# Fitting a helical minibinder to a bacterial DNA repair protein

A tryptophan sits on a helix of this target, its broad indole ring one turn away from a tyrosine. The protein is a bacterial methylated-DNA--[protein]-cysteine S-methyltransferase, which repairs DNA by transferring a stray methyl group onto one of its own cysteines.

Target sequence: MPSPSIQCLTFTCKEISGQVICLDNLPIHLTFSPQRHVIAKQWLQKYLGATHITDNTDRHYFTDLIGEFLAGHHQNFPPQAKSPFVEKGSNFQRRVWDCIAEIPYGETKTYGELAKAIDHPGAARAVGQACNANPLALIVPCHRVIGSNGLGGFAGGDTIKKILLLLEQNTMRQKSSYQLKS

Starting minibinder, 74 residues long: MSEIEKILKFLEKIQEIINEEIDKLYEQFAELEDKDDDDDGDDIDEILEKYQAAQDLQNANFLIYLRYKLEEKQ

This is the structural model for those sequences.
Amino acid sequence: MPSPSIQCLTFTCKEISGQVICLDNLPIHLTFSPQRHVIAKQWLQKYLGATHITDNTDRHYFTDLIGEFLAGHHQNFPPQAKSPFVEKGSNFQRRVWDCIAEIPYGETKTYGELAKAIDHPGAARAVGQACNANPLALIVPCHRVIGSNGLGGFAGGDTIKKILLLLEQNTMRQKSSYQLKS
Amino acid sequence: MSEIEKILKFLEKIQEIINEEIDKLYEQFAELEDKDDDDDGDDIDEILEKYQAAQDLQNANFLIYLRYKLEEKQ
Repeated sequence: MPSPSIQCLTFTCKEISGQVICLDNLPIHLTFSPQRHVIAKQWLQKYLGATHITDNTDRHYFTDLIGEFLAGHHQNFPPQAKSPFVEKGSNFQRRVWDCIAEIPYGETKTYGELAKAIDHPGAARAVGQACNANPLALIVPCHRVIGSNGLGGFAGGDTIKKILLLLEQNTMRQKSSYQLKS
Repeated sequence: MSEIEKILKFLEKIQEIINEEIDKLYEQFAELEDKDDDDDGDDIDEILEKYQAAQDLQNANFLIYLRYKLEEKQ
């Protein structure tokens, strides 16, 4: 009888490469950091065993969805309303991640603005730690959170964060230009 | 209640305990950020060490929980 499977998948769009781990069709870990992917995979192998985990290079629904996002063809992922992997977070983590999920495509907020939004003004460093703990990049769009004096951190590094922000900004400029001409 | 169901409920309680500790650590980060004291470097390092350990426990406990969830469905 087939059992649920955990697949480790690589996605590439132009210069951007990353990894997603799916339980069937549900993303449980998404990162642009090869180091974080290796660590997540090692933990899965340790606690679940290698027989449940496969490396897959075939087409997959979720890597296609990520590819379309990175190409600018859609701006939103399906809601992860009942994902147990986001729900494993602490109360503070979940409040931060919920606020991040509400940042619109093409917009940004600072760590301080998020801290204020969760009724913890002055807790920008704590918010930064919760952003760092985000298991699902893009879906919880932590690339949209920036520092007041700069880009801030990102697990995939500054280059990928900048590309994601520029992609989103350029997409929204094109949509606004078409609306003004009609 | 099955033995797997008892184990799952126990792991859920452990998850709550770990998450309460993580939330206390976030409060400690916030308290240090509000201070006008430049001499909190050792305190920050201690909090970060505890935070990393608590996150490791959070992740490990969740993966153990997932293993039993998969066995329940076999």

The binder's first helix ran past the target's Lys88 to Gln93 and Gly122 to Ala130. Its second helix covered that tryptophan, Trp43, along with the target's Tyr47, Pro84 and Phe85.

Each mutant carried three substitutions, chosen by a script and applied to the running best. All the structures and binding effects here came from computation, with nothing measured at the bench.

## Pro19, Lys58 and Leu62

With proline in place of Asn19, lysine in place of Gln58 and leucine in place of Phe62, the binder was predicted to bind far worse. Asn19 had hydrogen-bonded to the target's backbone at Lys88 and Gly89, which proline could not do. The target's Gln93 also lost its hydrogen bonds to binder positions 58 and 26. Leu62 kept its predecessor's partners, so the polar losses, or proline straining the helix, seemed likelier causes.

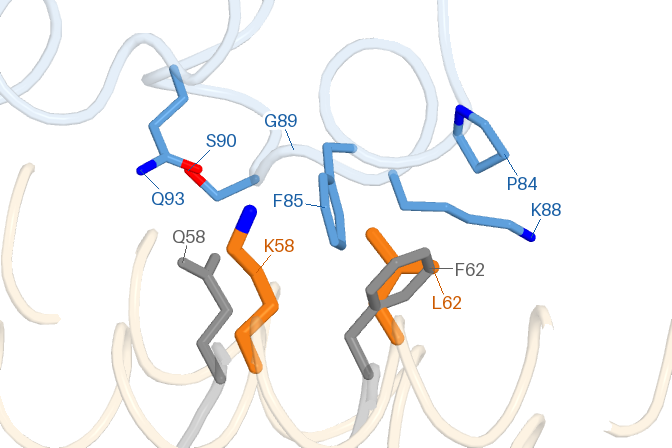
Leucine in place of Phe62 and lysine in place of Gln58 near the target's Phe85, Lys88 and Gln93, with old side chains gray, new ones orange and target residues blue. Throughout, dashed lines are the polar contacts of just the one model drawn; the text goes by what most predictions agree on, which may be fewer bonds.

## His26, Val30 and Leu34

Histidine in place of Tyr26, valine in place of Ala30 and leucine in place of Asp34 sent computed binding down. The tyrosine had spanned the target's Phe92, Gln93, Ala126, Gln129 and Ala130, while the smaller histidine reached only Phe92. New contacts from Val30 and Leu34 to the target's Ala123 and Gly122 apparently could not compensate.

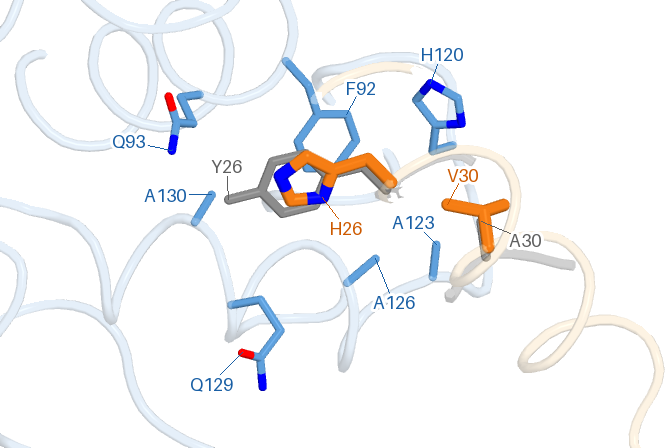
Histidine in place of Tyr26 and valine in place of Ala30, with the target's Phe92 and Ala123.

## Arg26, Asp33 and Asp64

A mutant with arginine in place of Tyr26, aspartate in place of Glu33 and aspartate in place of Ile64 was predicted to bind far worse. It could not be placed reliably on the target, leaving no new contacts to interpret. Putting charges against the target's Phe92 and Tyr47 may have been costly.

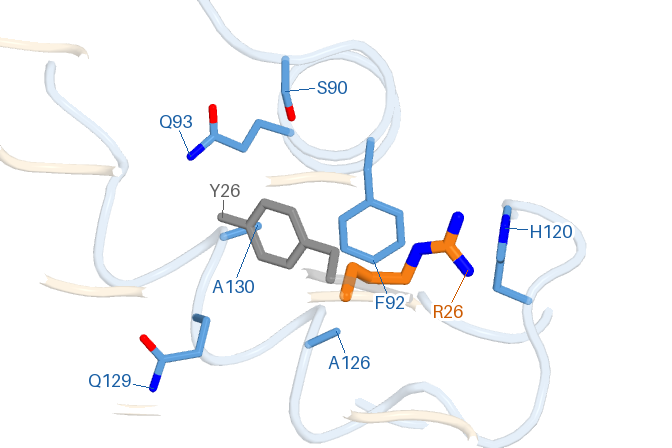
Arginine in place of Tyr26, with the target's Phe92, Gln93 and Gln129.

## Lys62, Phe63 and Phe70

Lysine in place of Phe62, with phenylalanine in place of both Leu63 and Leu70, left computed binding about level. Lys62 gave up the target's Pro84 and Phe85, Phe63 added the target's Leu44, and Phe70 traded the target's Leu23 for His52. Gains and losses may have cancelled, and the starting design stayed.

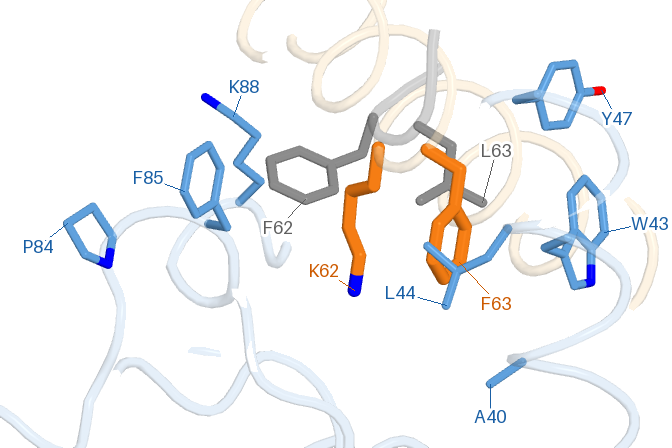
Phenylalanine in place of Leu63 and lysine in place of Phe62, with the target's Trp43, Leu44 and Phe85.

## Glu44, Phe51 and Tyr58

With glutamate in place of Ile44, phenylalanine in place of Tyr51 and tyrosine in place of Gln58, computed binding went down. Glu44 formed a salt bridge with the target's Arg125, and position 58 switched its hydrogen bond from the target's Gln93 to the Lys88 backbone. Phe51, lacking a hydroxyl, lost the bond to the target's Gln129 backbone. The original bonds were perhaps worth more than their replacements.

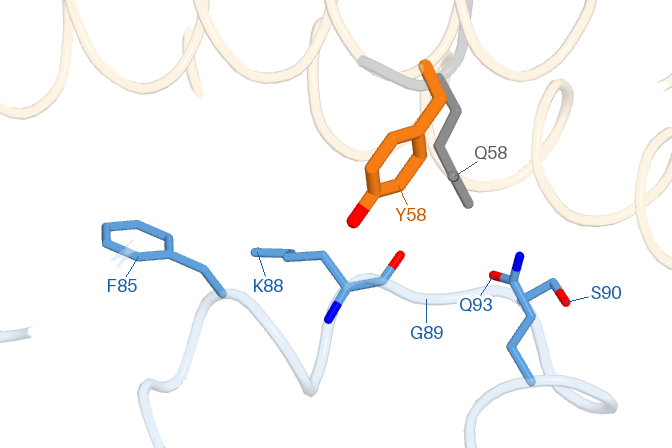
Tyrosine in place of Gln58, with the target's Lys88, Gly89 and Gln93.

## Lys60, Leu62 and Tyr70

The mutant carrying lysine in place of Ala60, leucine in place of Phe62 and tyrosine in place of Leu70 was predicted to bind better. Tyr70 still lay against the target's Pro4 and Leu23, and it added a hydrogen bond to neighbouring Asp24, something a leucine side chain cannot offer. Lys60 and Leu62 kept the existing partners. The new bond was a plausible reason, though its effect was not isolated. All three substitutions entered the running best.

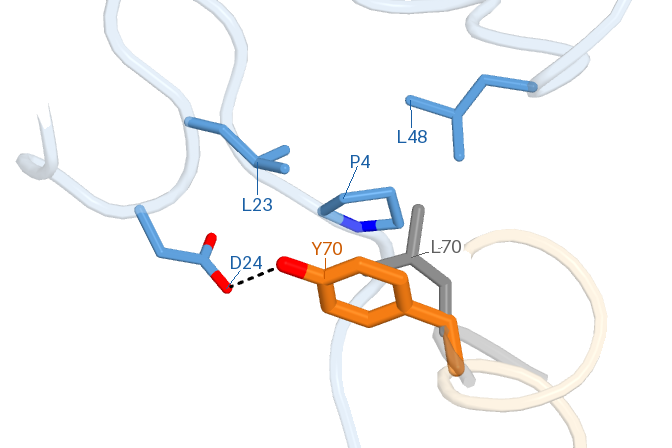
Tyrosine in place of Leu70, with the target's Pro4, Leu23 and Asp24.

## Thr26, Met58 and Ala66

Threonine in place of Tyr26, methionine in place of Gln58 and alanine in place of Leu66 lowered computed binding. Short Thr26 touched only the target's Phe92, and neither it nor Met58 hydrogen-bonded to the target's Gln93. Ala66 met the target's Ile28 but left Pro84 and Phe85. The smaller side chains probably left the interface underfilled.

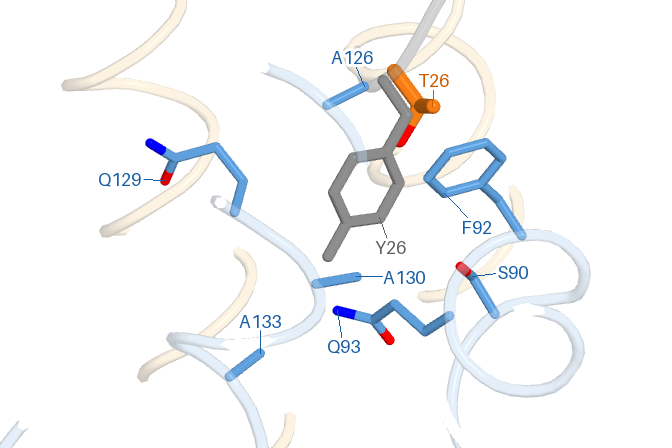
Threonine in place of Tyr26, with the target's Phe92, Gln93 and Ala130.

## Trp26, Trp56 and Tyr74

Given tryptophan in place of both Tyr26 and Asp56, and tyrosine in place of Gln74, the binder was predicted to bind far worse. Trp26 lost the target's Gln93 and Ala130, while the binder's Phe29 and Tyr51 came away from the target's Gln129, suggesting that the larger ring fitted poorly. Trp56 stayed on the target's Trp43, and position 74 moved from the target's Met1 to Pro2.

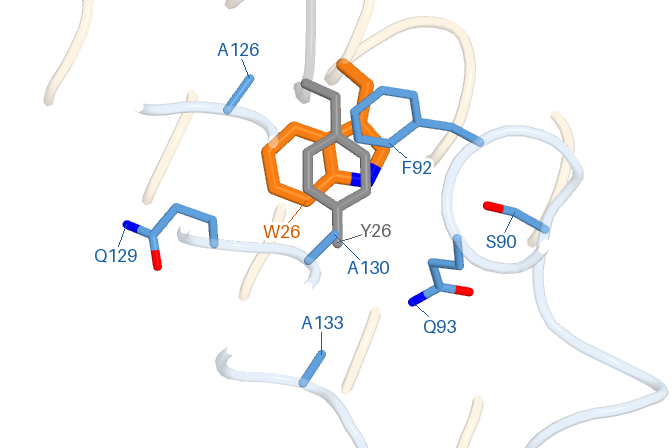
Tryptophan in place of Tyr26, with the target's Phe92, Gln93 and Gln129.

## Phe59, Trp60 and Phe63

Phenylalanine in place of Asn59, tryptophan in place of Lys60 and phenylalanine in place of Leu63 drove computed binding sharply down. Binder positions 56, 59 and 63 all lost the target's Trp43, and Phe63 reached toward the target's Ile6 and Ile28. Phe63 had been tolerated earlier, so crowding by three neighbouring rings was a reasonable inference.

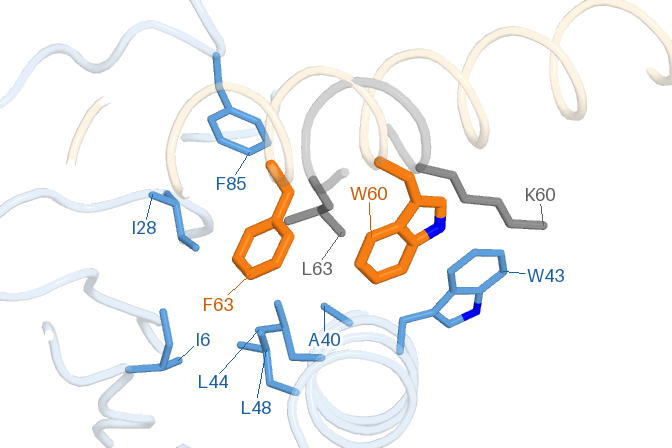
Phenylalanine in place of Leu63 and tryptophan in place of Lys60, with the target's Ile28, Trp43 and Leu44.

## Ala37, Thr59 and Ile65

With alanine in place of Asp37, threonine in place of Asn59 and isoleucine in place of Tyr65, computed binding hardly moved. Positions 37 and 65 had no lasting contact with the target before or after. Thr59 kept the target's Trp43 and added Phe85, without evident benefit. None was carried forward.

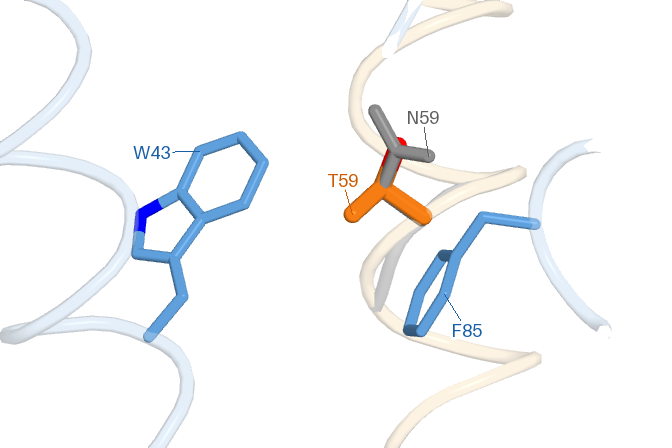
Threonine in place of Asn59, with the target's Trp43 and Phe85.

## Met60, Tyr63 and Ile74

Methionine in place of Lys60, tyrosine in place of Leu63 and isoleucine in place of Gln74 gave a mutant predicted to bind worse. Positions 60 and 63 kept their partners, so the contacts explained little. Small losses at the target's Met1, Asp24 and Pro84 may have added up.

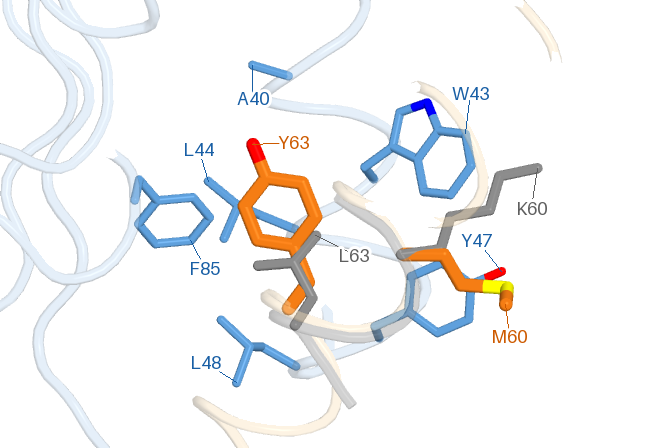
Tyrosine in place of Leu63 and methionine in place of Lys60, with the target's Trp43 and Tyr47.

## Asn23, Asp26 and Arg29

With asparagine in place of Asp23, aspartate in place of Tyr26 and arginine in place of Phe29, computed binding fell steeply. Asp23 had hydrogen-bonded to the target's Ser90 and the backbone of Asn91 and Phe92, at the start of a helix, where negative charge is generally welcome. Asparagine kept only the Phe92 bond. Asp26 and Arg29 both bonded to the target's Gln129, apparently a poor exchange for aromatic packing.

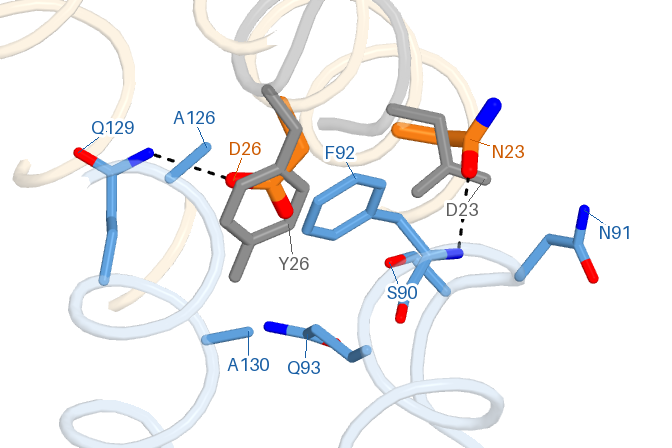
Aspartate in place of Tyr26 and asparagine in place of Asp23, with the target's Ser90, Phe92 and Gln129.

## Asn22, Leu58 and Ser66

A binder with asparagine in place of Ile22, leucine in place of Gln58 and serine in place of Leu66 was predicted to bind far worse. No trustworthy arrangement of the complex emerged, so any explanation was tentative. Two nonpolar contact residues had become polar, and leucine could not reproduce the hydrogen bond to the target's Gln93.

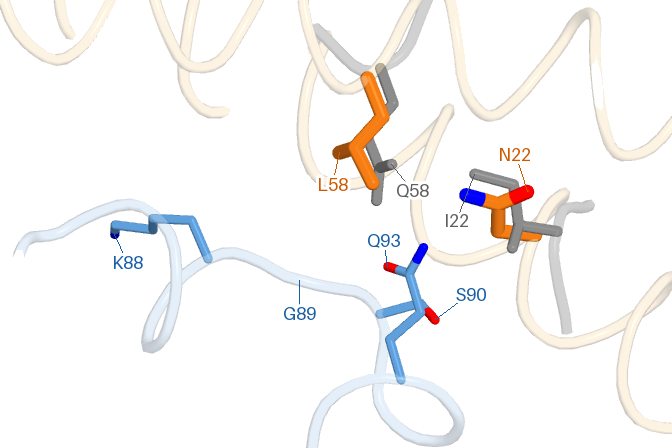
Leucine in place of Gln58 and asparagine in place of Ile22, with the target's Ser90 and Gln93.

## Glu56, Ile58 and Ile62

Glutamate in place of Asp56, with isoleucine in place of both Gln58 and Leu62, took computed binding far down. The binder shifted on the target. Position 56 left the target's Trp43 for His29 and Phe85, Ile58 made no stable contact, and Ile62 retained only the target's Lys88. With so much moving, no single substitution could be blamed.

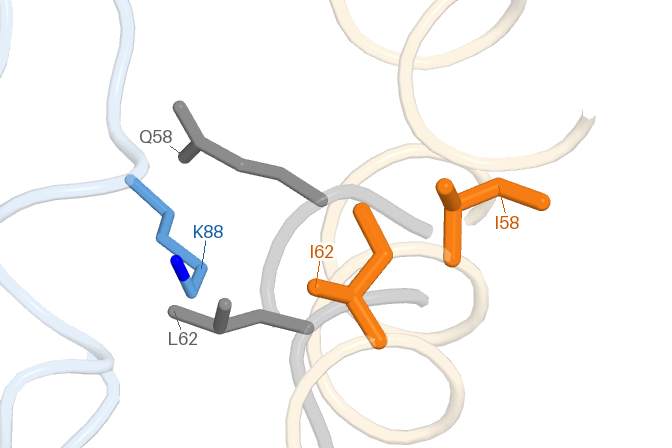
Isoleucine in place of Leu62 and Gln58 near the target's Lys88, with the old binder overlaid on the new pose.

## Leu29, Tyr62 and Thr64

With leucine in place of Phe29, tyrosine in place of Leu62 and threonine in place of Ile64, the design was predicted to bind worse. Tyr62 hydrogen-bonded to the target's Pro84 backbone but lost Phe85, and Leu29 exchanged the target's Gln129 for Arg125. Thr64 only grazed the target's Tyr47, and the binder's Leu63 lost both that ring and Phe85. Thinner hydrophobic packing probably outweighed the polar gains.

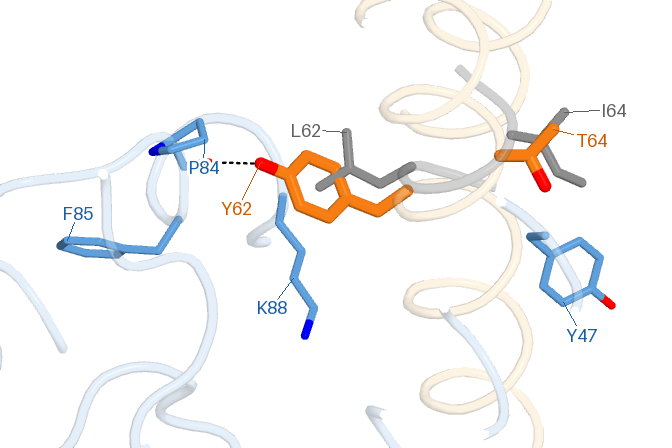
Tyrosine in place of Leu62 and threonine in place of Ile64, with the target's Tyr47, Pro84 and Phe85.

## His15, Trp44 and Ala59

Histidine in place of Gln15, tryptophan in place of Ile44 and alanine in place of Asn59 sent computed binding up. Positions 15 and 44 had scarcely reached the target before. Now His15 rested on the target's Lys88 and hydrogen-bonded to its backbone, while Trp44 lay against the target's Arg125 and Gln129, whose flat end groups suit an indole ring. Ala59 kept the target's Trp43, and the binder's Asp40 gained a salt bridge to Arg125. The wider footprint likely helped, and all three substitutions joined the running best.

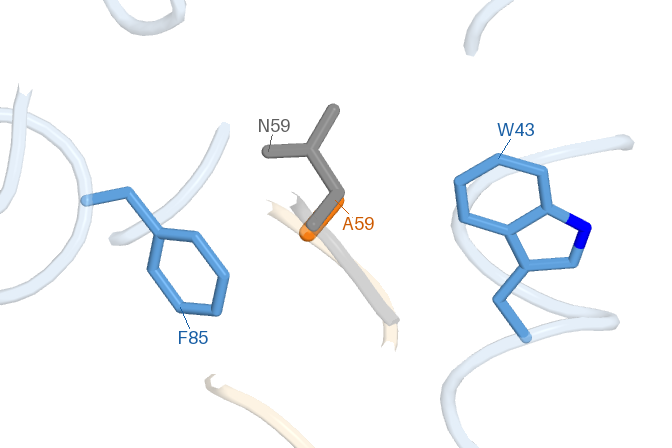
Alanine in place of Asn59, with the target's Trp43 and Phe85.

## Leu60, Met63 and Phe70

The mutant with leucine in place of Lys60, methionine in place of Leu63 and phenylalanine in place of Tyr70 was predicted to bind worse. Without the hydroxyl, Phe70 lost the target's Asp24. Met63 let go of the target's Tyr47, Leu48 and Phe85, while Leu60 kept the same partners as lysine. Either loss could have accounted for the decline.

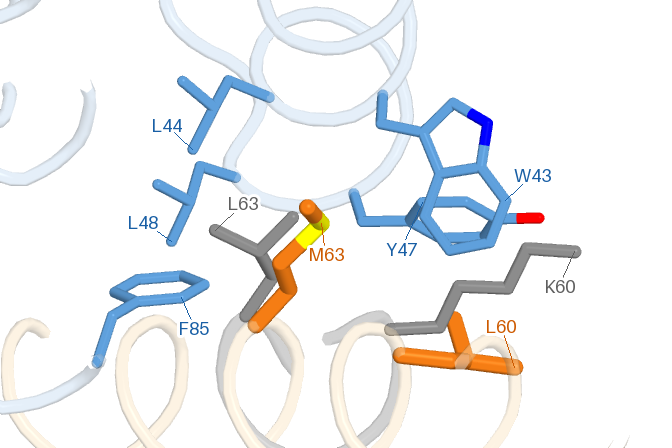
Methionine in place of Leu63 and leucine in place of Lys60, with the target's Trp43, Tyr47 and Phe85.

## Lys33, Glu58 and Glu67

With lysine in place of Glu33 and glutamate in place of both Gln58 and Arg67, computed binding dropped a long way. Glu33 had hydrogen-bonded to the target's backbone at Ala124, Arg125 and Ala126, the first turn of a helix. Lysine's positive tip cannot accept such bonds, and it merely brushed the target's Gly122. Glu58 also lost the bond to the target's Gln93, so the damage may have been shared. Glu67 stayed on the target's Leu48.

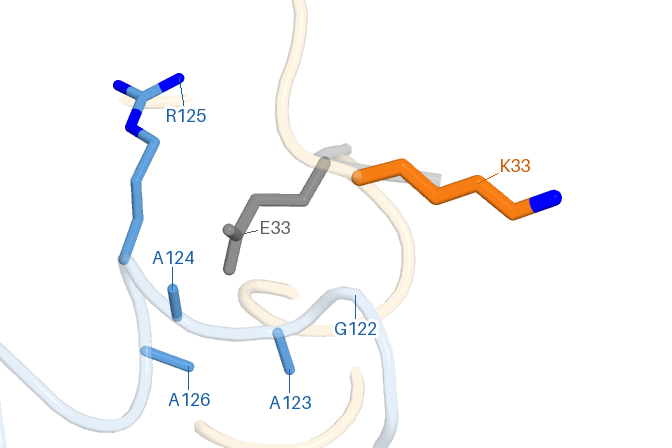
Lysine in place of Glu33, with the target's Gly122 through Ala126.

## The final design and what the target wants

The best design overall, predicted to bind better than the start, combined Lys60, Leu62 and Tyr70 with His15, Trp44 and Ala59.

Final sequence: MSEIEKILKFLEKIHEIINEEIDKLYEQFAELEDKDDDDDGDDWDEILEKYQAAQDLQAKNLLIYLRYKYEEKQ

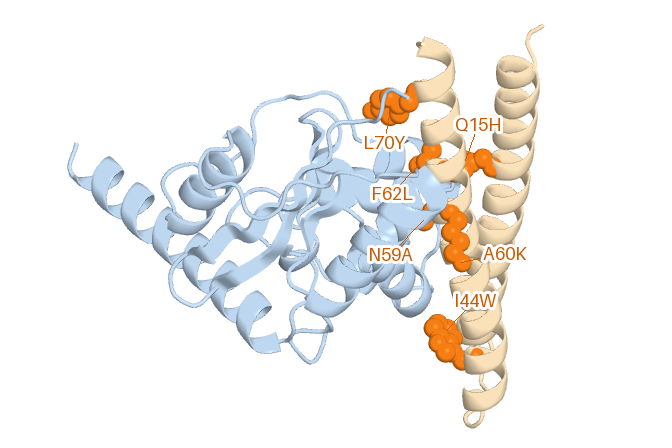
The final complex, with the target pale blue, the binder pale orange and side chains that differ from the start as orange spheres.

Because substitutions came in threes, preferences at single positions remained inferences. The predictions favored tyrosine at binder position 26, bridging two target helices and hydrogen-bonding to the target's Gln93, with Gln58 as a second partner for that residue. Every mutant that replaced either one fared worse. They also favored the binder's acidic Asp23 and Glu33 at the starts of target helices, and its Asn19 and Tyr51 bonding to target backbone.

Over the target's Trp43, Tyr47 and Phe85, the predictions favored aliphatic side chains such as the binder's Leu62, Leu63, Ile64 and Leu66, with something compact at 59. At the edges, the computed gains came with rings that reached new partners: His15, Trp44 and Tyr70. The changes to avoid were proline within the first helix, a reversed charge at 33, clustered bulky rings beside the target's Trp43, and new contacts bought at the expense of the central hydrogen bonds.